# Side-chain replacements in a minibinder against ribosomal protein bL21

The target is large ribosomal subunit protein bL21 from Mycoplasmopsis synoviae.

Target sequence: MFAIIETGGKQILVKEGDSIYVEKLEGQEKSEVKFDKVLAVNDVFGKPYVTGAVVHGTIEKQGKAKKIVVYRHNPKSTHKRKLGHRQPYTLVKITKIKGK

Starting binder: SEEERREVRRLYRMGARIGRRMGSRRHRREFERALRGMRNLRTAREFAKFLLKIMMEEPDRKSRVFDEMMDLALQLLRLMYRFQ

A model of the two together, with the target as the first chain:
Amino acid sequence: MFAIIETGGKQILVKEGDSIYVEKLEGQEKSEVKFDKVLAVNDVFGKPYVTGAVVHGTIEKQGKAKKIVVYRHNPKSTHKRKLGHRQPYTLVKITKIKGK
Amino acid sequence: SEEERREVRRLYRMGARIGRRMGSRRHRREFERALRGMRNLRTAREFAKFLLKIMMEEPDRKSRVFDEMMDLALQLLRLMYRFQ
């Protein structure tokens, strides 16, 4: 069983047991979360969401992504932006997908 | 309708580009076979079901090919509820 959920303006394909990185959610580790914006469950497609469908998860970690330095592949530019950006995230274990 | 047919054709071309970039020969062959059947709204629905199955089997969900498959899937879903 699998689903497409929408959270933080992003769409993510999930199945039970997956651990996914999502936009930061409120809650402590081991807290339960629900995703009720479900675009598809197996072969059932939403309009745009599948009414009554819900995806359950458990927060595994609250964190920030590793700092990255991105250089453009076009080396003629001397505009080097070394921004110390670490995107906040929540790691969620998908525990149950309820369709319909 | 003319607009519906135009959109299906656009998504067909998008699918063809994705198929050429697939790394698994088995998946590419299956993908191209299924894509040839997508000619109208009804068969677009069937292709969307197939596409989601293939995406679940994709070993690298961080690849550009996977991202393109997700974009196609979302546009197919939008097409279906827009013209139903």
């Amino acid at each position: 069983m699998f689903a497409i959920i929408e959270t933080g303006g992003k769409q993510i394909l999930v199945k039970e047991g997956d651990s996914i990185y999502v936009e930061k959610l409120e809650g402590q580790e081991k807290s339960e979360v629900k995703f009720d914006k479900v675009l598809a469950v197996n072969d059932v497609f939403g309009k745009p969401y599948v009414t009554g469908a819900v995806v359950h998860g458990t927060i595994e970690k609250q964190g920030k992504a590793k700092k990255i330095v991105v250089y453009r592949h076009n080396p003629k530019s001397t505009h080097k932006r070394k921004l110390g950006h670490r995107q906040p995230y929540t790691l969620v274990k998908i525990t149950k997908i309820k369709g319909k | 309708s003319e607009e519906e047919r135009r959109e299906v054709r656009r998504l067909y071309r998008m699918g063809a580009r994705i198929g050429r970039r697939m790394g698994s020969r088995r998946h590419r062959r299956e993908f191209e076979r299924a894509l040839r059947g997508m000619r109208n709204l009804r068969t677009a629905r069937e292709f969307a079901k197939f596409l989601l199955k293939i995406m679940m089997e994709e070993p690298d969900r961080k690849s550009r090919v996977f991202d393109e498959m997700m974009d196609l899937a979302l546009q197919l879903l939008r097409l279906m509820y827009r013209f139903q």

All structures and effects described here come from computation, with nothing measured by experiment.

## The hydrophobic surface from target L13 to F45

The first variant changes F to V at position 66, in binder helix 4, and predicted binding is reduced. The phenylalanine rests against target L13, which valine seems too short to reach. Binder R61 also loses its hydrogen bond to the backbone of that leucine. The starting design remains the parent.

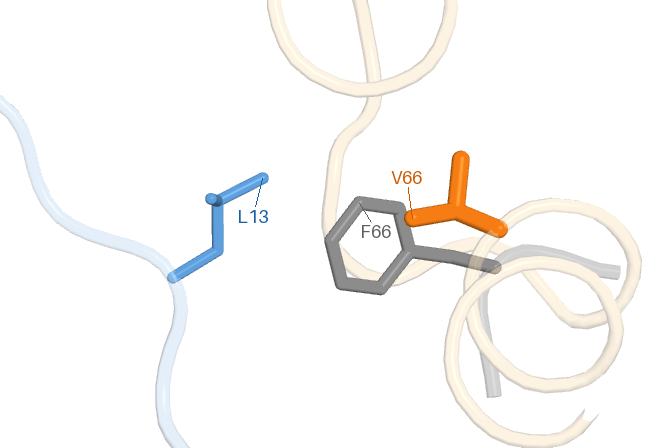
F to V at position 66 beside target L13, with the old side chain gray, the new one orange and the target blue. Each close-up shows one of several predicted models, with close polar atoms joined by dashes; some don't hold up in repeat predictions, and the text doesn't count them.

Further along helix 4, L to I at position 77 improves predicted binding. Either side chain meets target F45, but binder M70 now also reaches target I4. Branching closer to the backbone may seat the helix better here. This variant becomes the parent.

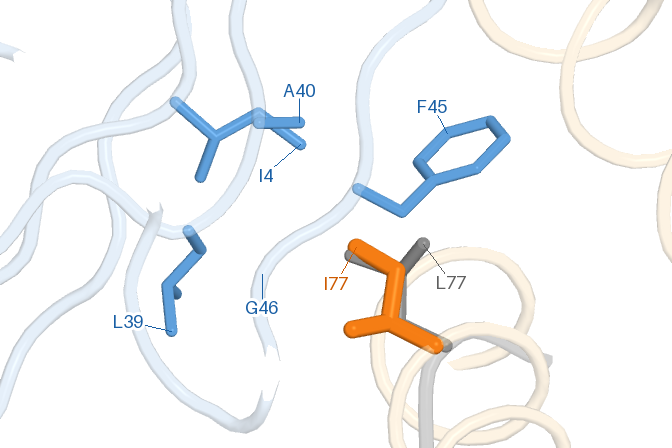
L to I at position 77, among target I4, L39, A40 and F45.

Next come M to A at position 56, in helix 3, and M to L at position 80, in helix 4. Predicted binding is improved, and both are carried forward. Binder M56 lies across target F2, L13 and K15; alanine keeps the F2 contact, and its backbone hydrogen-bonds to K15. Binder L80 takes over the contact with target F45. A smaller residue at 56 may let the backbone approach, though either replacement could account for the gain.

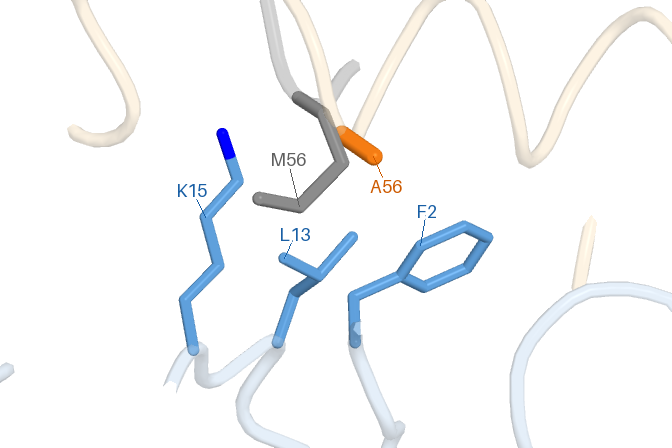
M to A at position 56, with target F2, L13 and K15.

One variant combines R to I at position 45, L to H at 52, R to I at 61 and I to V at 77. Predicted binding is greatly reduced, and the binder cannot be placed reliably. In the parent, binder L52 contacts target F2 and F45, while loop residue R61 forms a salt bridge with target D18. Histidine brings polarity to that aromatic patch, and isoleucine cannot form the bridge. Both are plausible causes, but neither is tested alone.

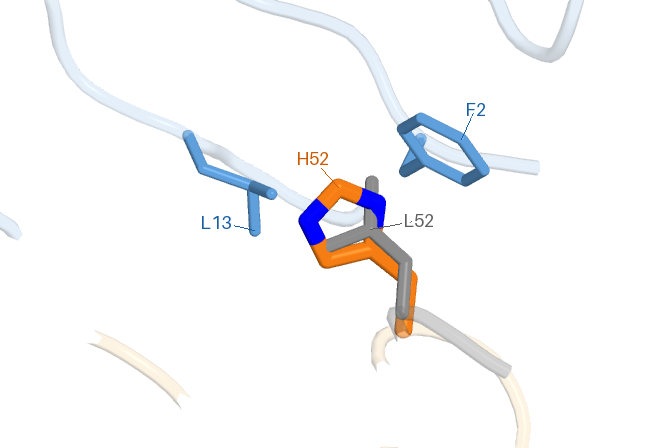
L to H at position 52 near target F2 and L13, with the old binder superimposed on the new pose.

## Helix 4 and the target loop around F45 and K47

With F to V at position 50, K to R at 53, I to L at 77 and Y to A at 81, predicted binding is slightly improved. Binder residue 50 has no stable target contact either way, 53 still only grazes target F2, and 77 stays against target F45. Alanine at 81 keeps target K47 but gives up P48, while binder L52 gains target I4. No single contact clearly explains the small advantage. All four replacements enter the parent.

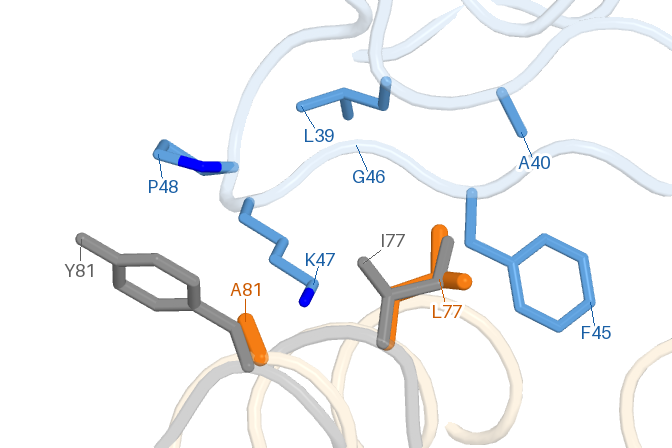
I to L at position 77 and Y to A at 81, alongside target F45, K47 and P48.

Pairing D to Q at position 67 with A to M at 73 leaves predicted binding essentially unchanged. Residue 67 stays clear of the target, while the new methionine reaches target F45. That gain may be offset, since binder L52, A56 and M70 lose target F45, L13 and I4, respectively. The parent is retained.

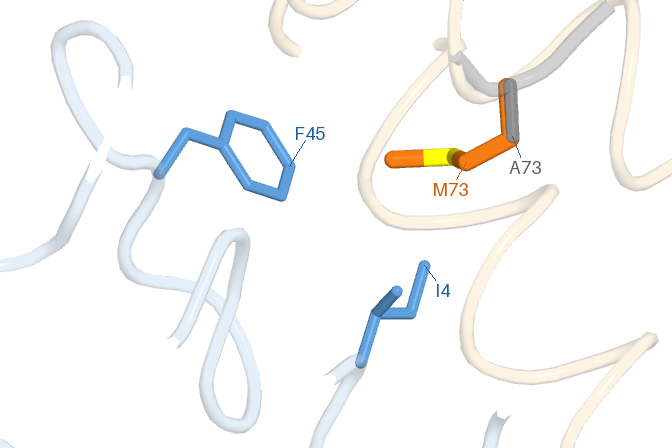
A to M at position 73, with target I4 and F45.

The next variant has R to E at position 13, in helix 1, and A to W at 81. Predicted binding is about the same, and neither is kept. Binder residue 13 makes no lasting target contact. Tryptophan adds target P48, and binder Q84 hydrogen-bonds to target K47, but binder M70 loses target I4 and L13. Extra contact at the helix end apparently brings no net benefit.

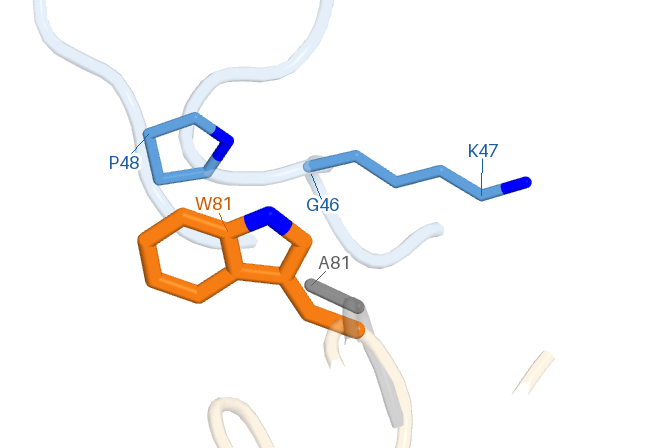
A to W at position 81, next to target G46, K47 and P48.

Changing R to L at position 45, A to Y at 56, L to I at 74 and L to I at 77 sharply reduces predicted binding. Tyrosine keeps the backbone hydrogen bond to target K15 but loses L13. Binder I77 now meets target L39 and P48 instead of F45, and binder L80 leaves that ring too, while binder R78 gains a salt bridge to target E6. Since isoleucine at 77 is favorable alone in an earlier parent, the combination probably shifts the packing.

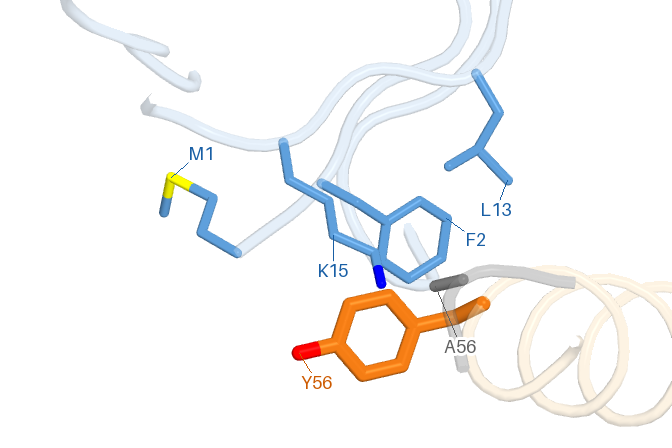
A to Y at position 56, among target M1, F2, L13 and K15.

## Helix 1 and other positions outside the contact face

Together, S to N at position 24, I to F at 54, D to Q at 67 and R to E at 78 slightly reduce predicted binding, so the parent stands. None of these positions holds a target contact before or after. Binder L52 loses target I4 and binder Q84 gains target K47, but the contacts offer no direct explanation.

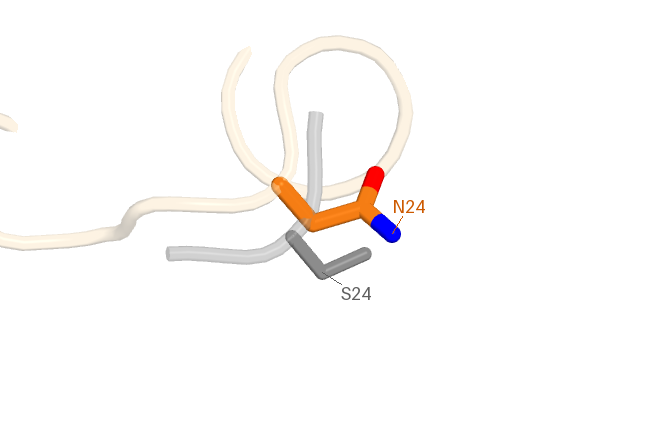
S to N at position 24, with no target residue close enough to draw.

A single replacement in helix 1, E to Y at position 4, leaves predicted binding effectively unchanged and is not adopted. Neither side chain engages the target. Binder F66 and M70 both lose target L13 in this model, a warning against reading too much into individual contacts.

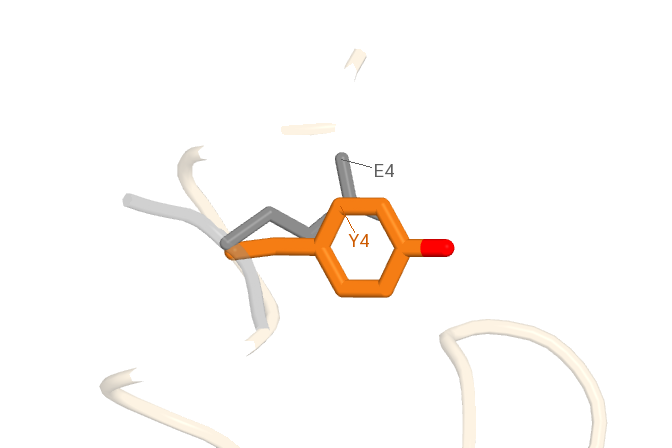
E to Y at position 4, with no target residue in drawing range.

## The paired helices against target F2, I4 and F45

For A to W at position 48, M to R at 70, L to M at 77 and L to W at 80, predicted binding is greatly reduced. No dependable model of the complex emerges. In the parent, binder A48, L77 and L80 surround target F45, and binder M70 lies over target I4, Q11, I12 and L13. The tryptophans may overcrowd the first site, and arginine may bury a charge at the second.

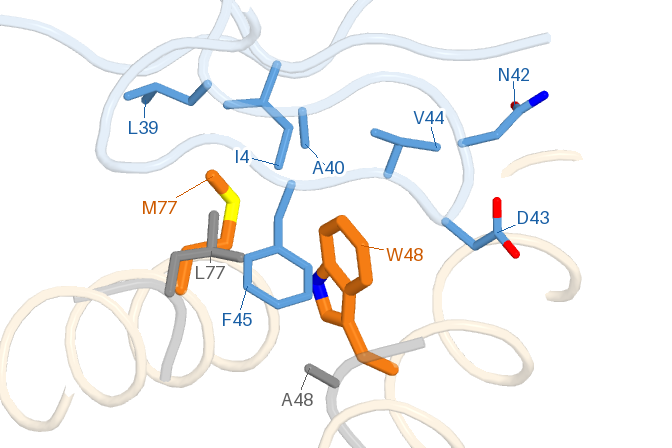
A to W at position 48 and L to M at 77, with target residues including I4, L39 and F45.

Another variant carries K to M at position 49, L to Y at 52, A to L at 56 and F to M at 66. Predicted binding is strongly reduced. Tyrosine retains target F2, I4 and F45, but leucine at 56 loses the backbone hydrogen bond to target K15. Binder M66 misses target L13, and binder A48 leaves target F45. Added bulk on helix 3 and removal of the ring at 66 could both contribute.

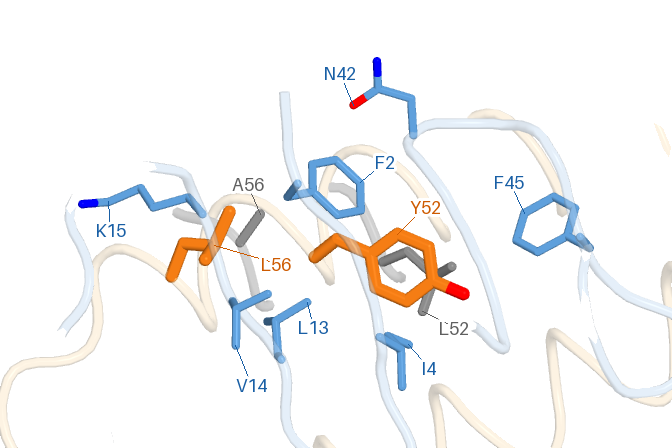
L to Y at position 52 and A to L at 56, with target F2, I4, L13, K15 and F45.

## The binder's periphery and loops

Combining R to K at position 21, L to V at 41, R to E at 42 and D to P at 67 makes no appreciable difference to predicted binding. All four lie outside the contact face. Proline might be expected to disturb helix 4, and binder F66 and M70 do lose target L13 and I4, respectively, yet no clear penalty follows. The parent stays.

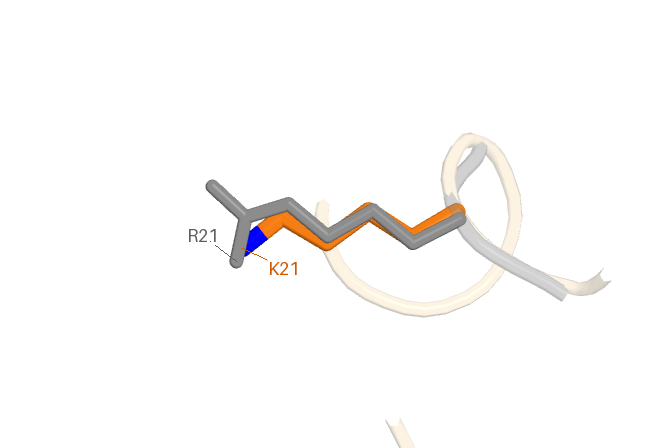
R to K at position 21, too far from the target for any of its residues to appear.

With S to N at position 24, I to F at 54, E to M at 58 and R to E at 78, predicted binding is again about unchanged. None of these residues settles against the target. Binder R53 gains a salt bridge to target D43 while binder M70 loses target Q11, and the variant is not carried forward.

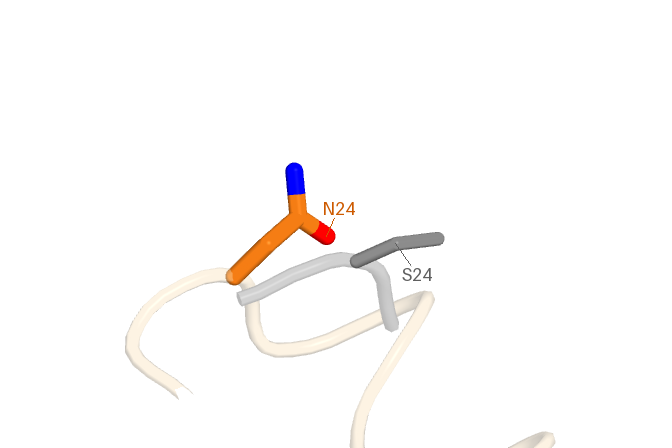
S to N at position 24, shown without target residues because none is near.

## The interface as a whole

The best design is the parent established by the fifth variant, and its predicted binding is greatly improved over the start, with a confidently modelled interface. It carries F to V at position 50, K to R at 53, M to A at 56, M to L at 80 and Y to A at 81. Position 77 is leucine again.

Final binder: SEEERREVRRLYRMGARIGRRMGSRRHRREFERALRGMRNLRTAREFAKVLLRIMAEEPDRKSRVFDEMMDLALQLLRLLARFQ

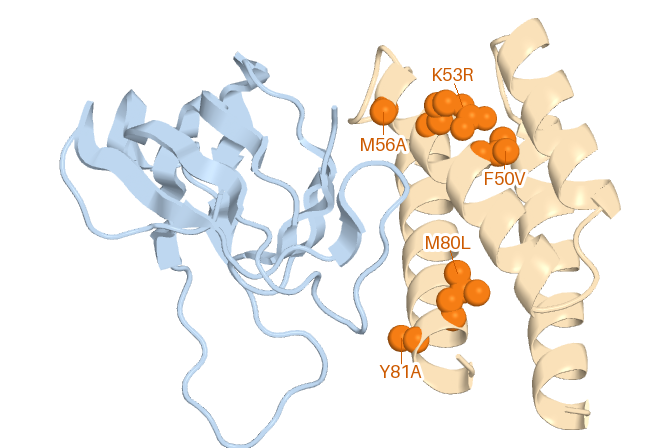
The final complex, with the target pale blue, the binder pale orange and side chains that differ from the start as orange spheres.

The predictions favor a closely fitted hydrophobic face on binder helices 3 and 4. Around target F45, that means a small A48 and aliphatic residues at 52, 77 and 80, with isoleucine ahead of leucine at 77 in the only isolated comparison. Toward target F2, I4 and L13, it means L52, M55, M70 and an aromatic F66 on the binder. The best design also has a small A56, whose backbone bonds to target K15, and a positive R61 paired with target D18.

The clearest thing to avoid is shortening F66 to valine. Bulky residues at 48, 52, 56 and 80, polar or charged ones at 52 and 70, and removal of R61 also look unfavorable, although that evidence comes from combined replacements. Changes confined to positions outside the contact face have little effect on predicted binding.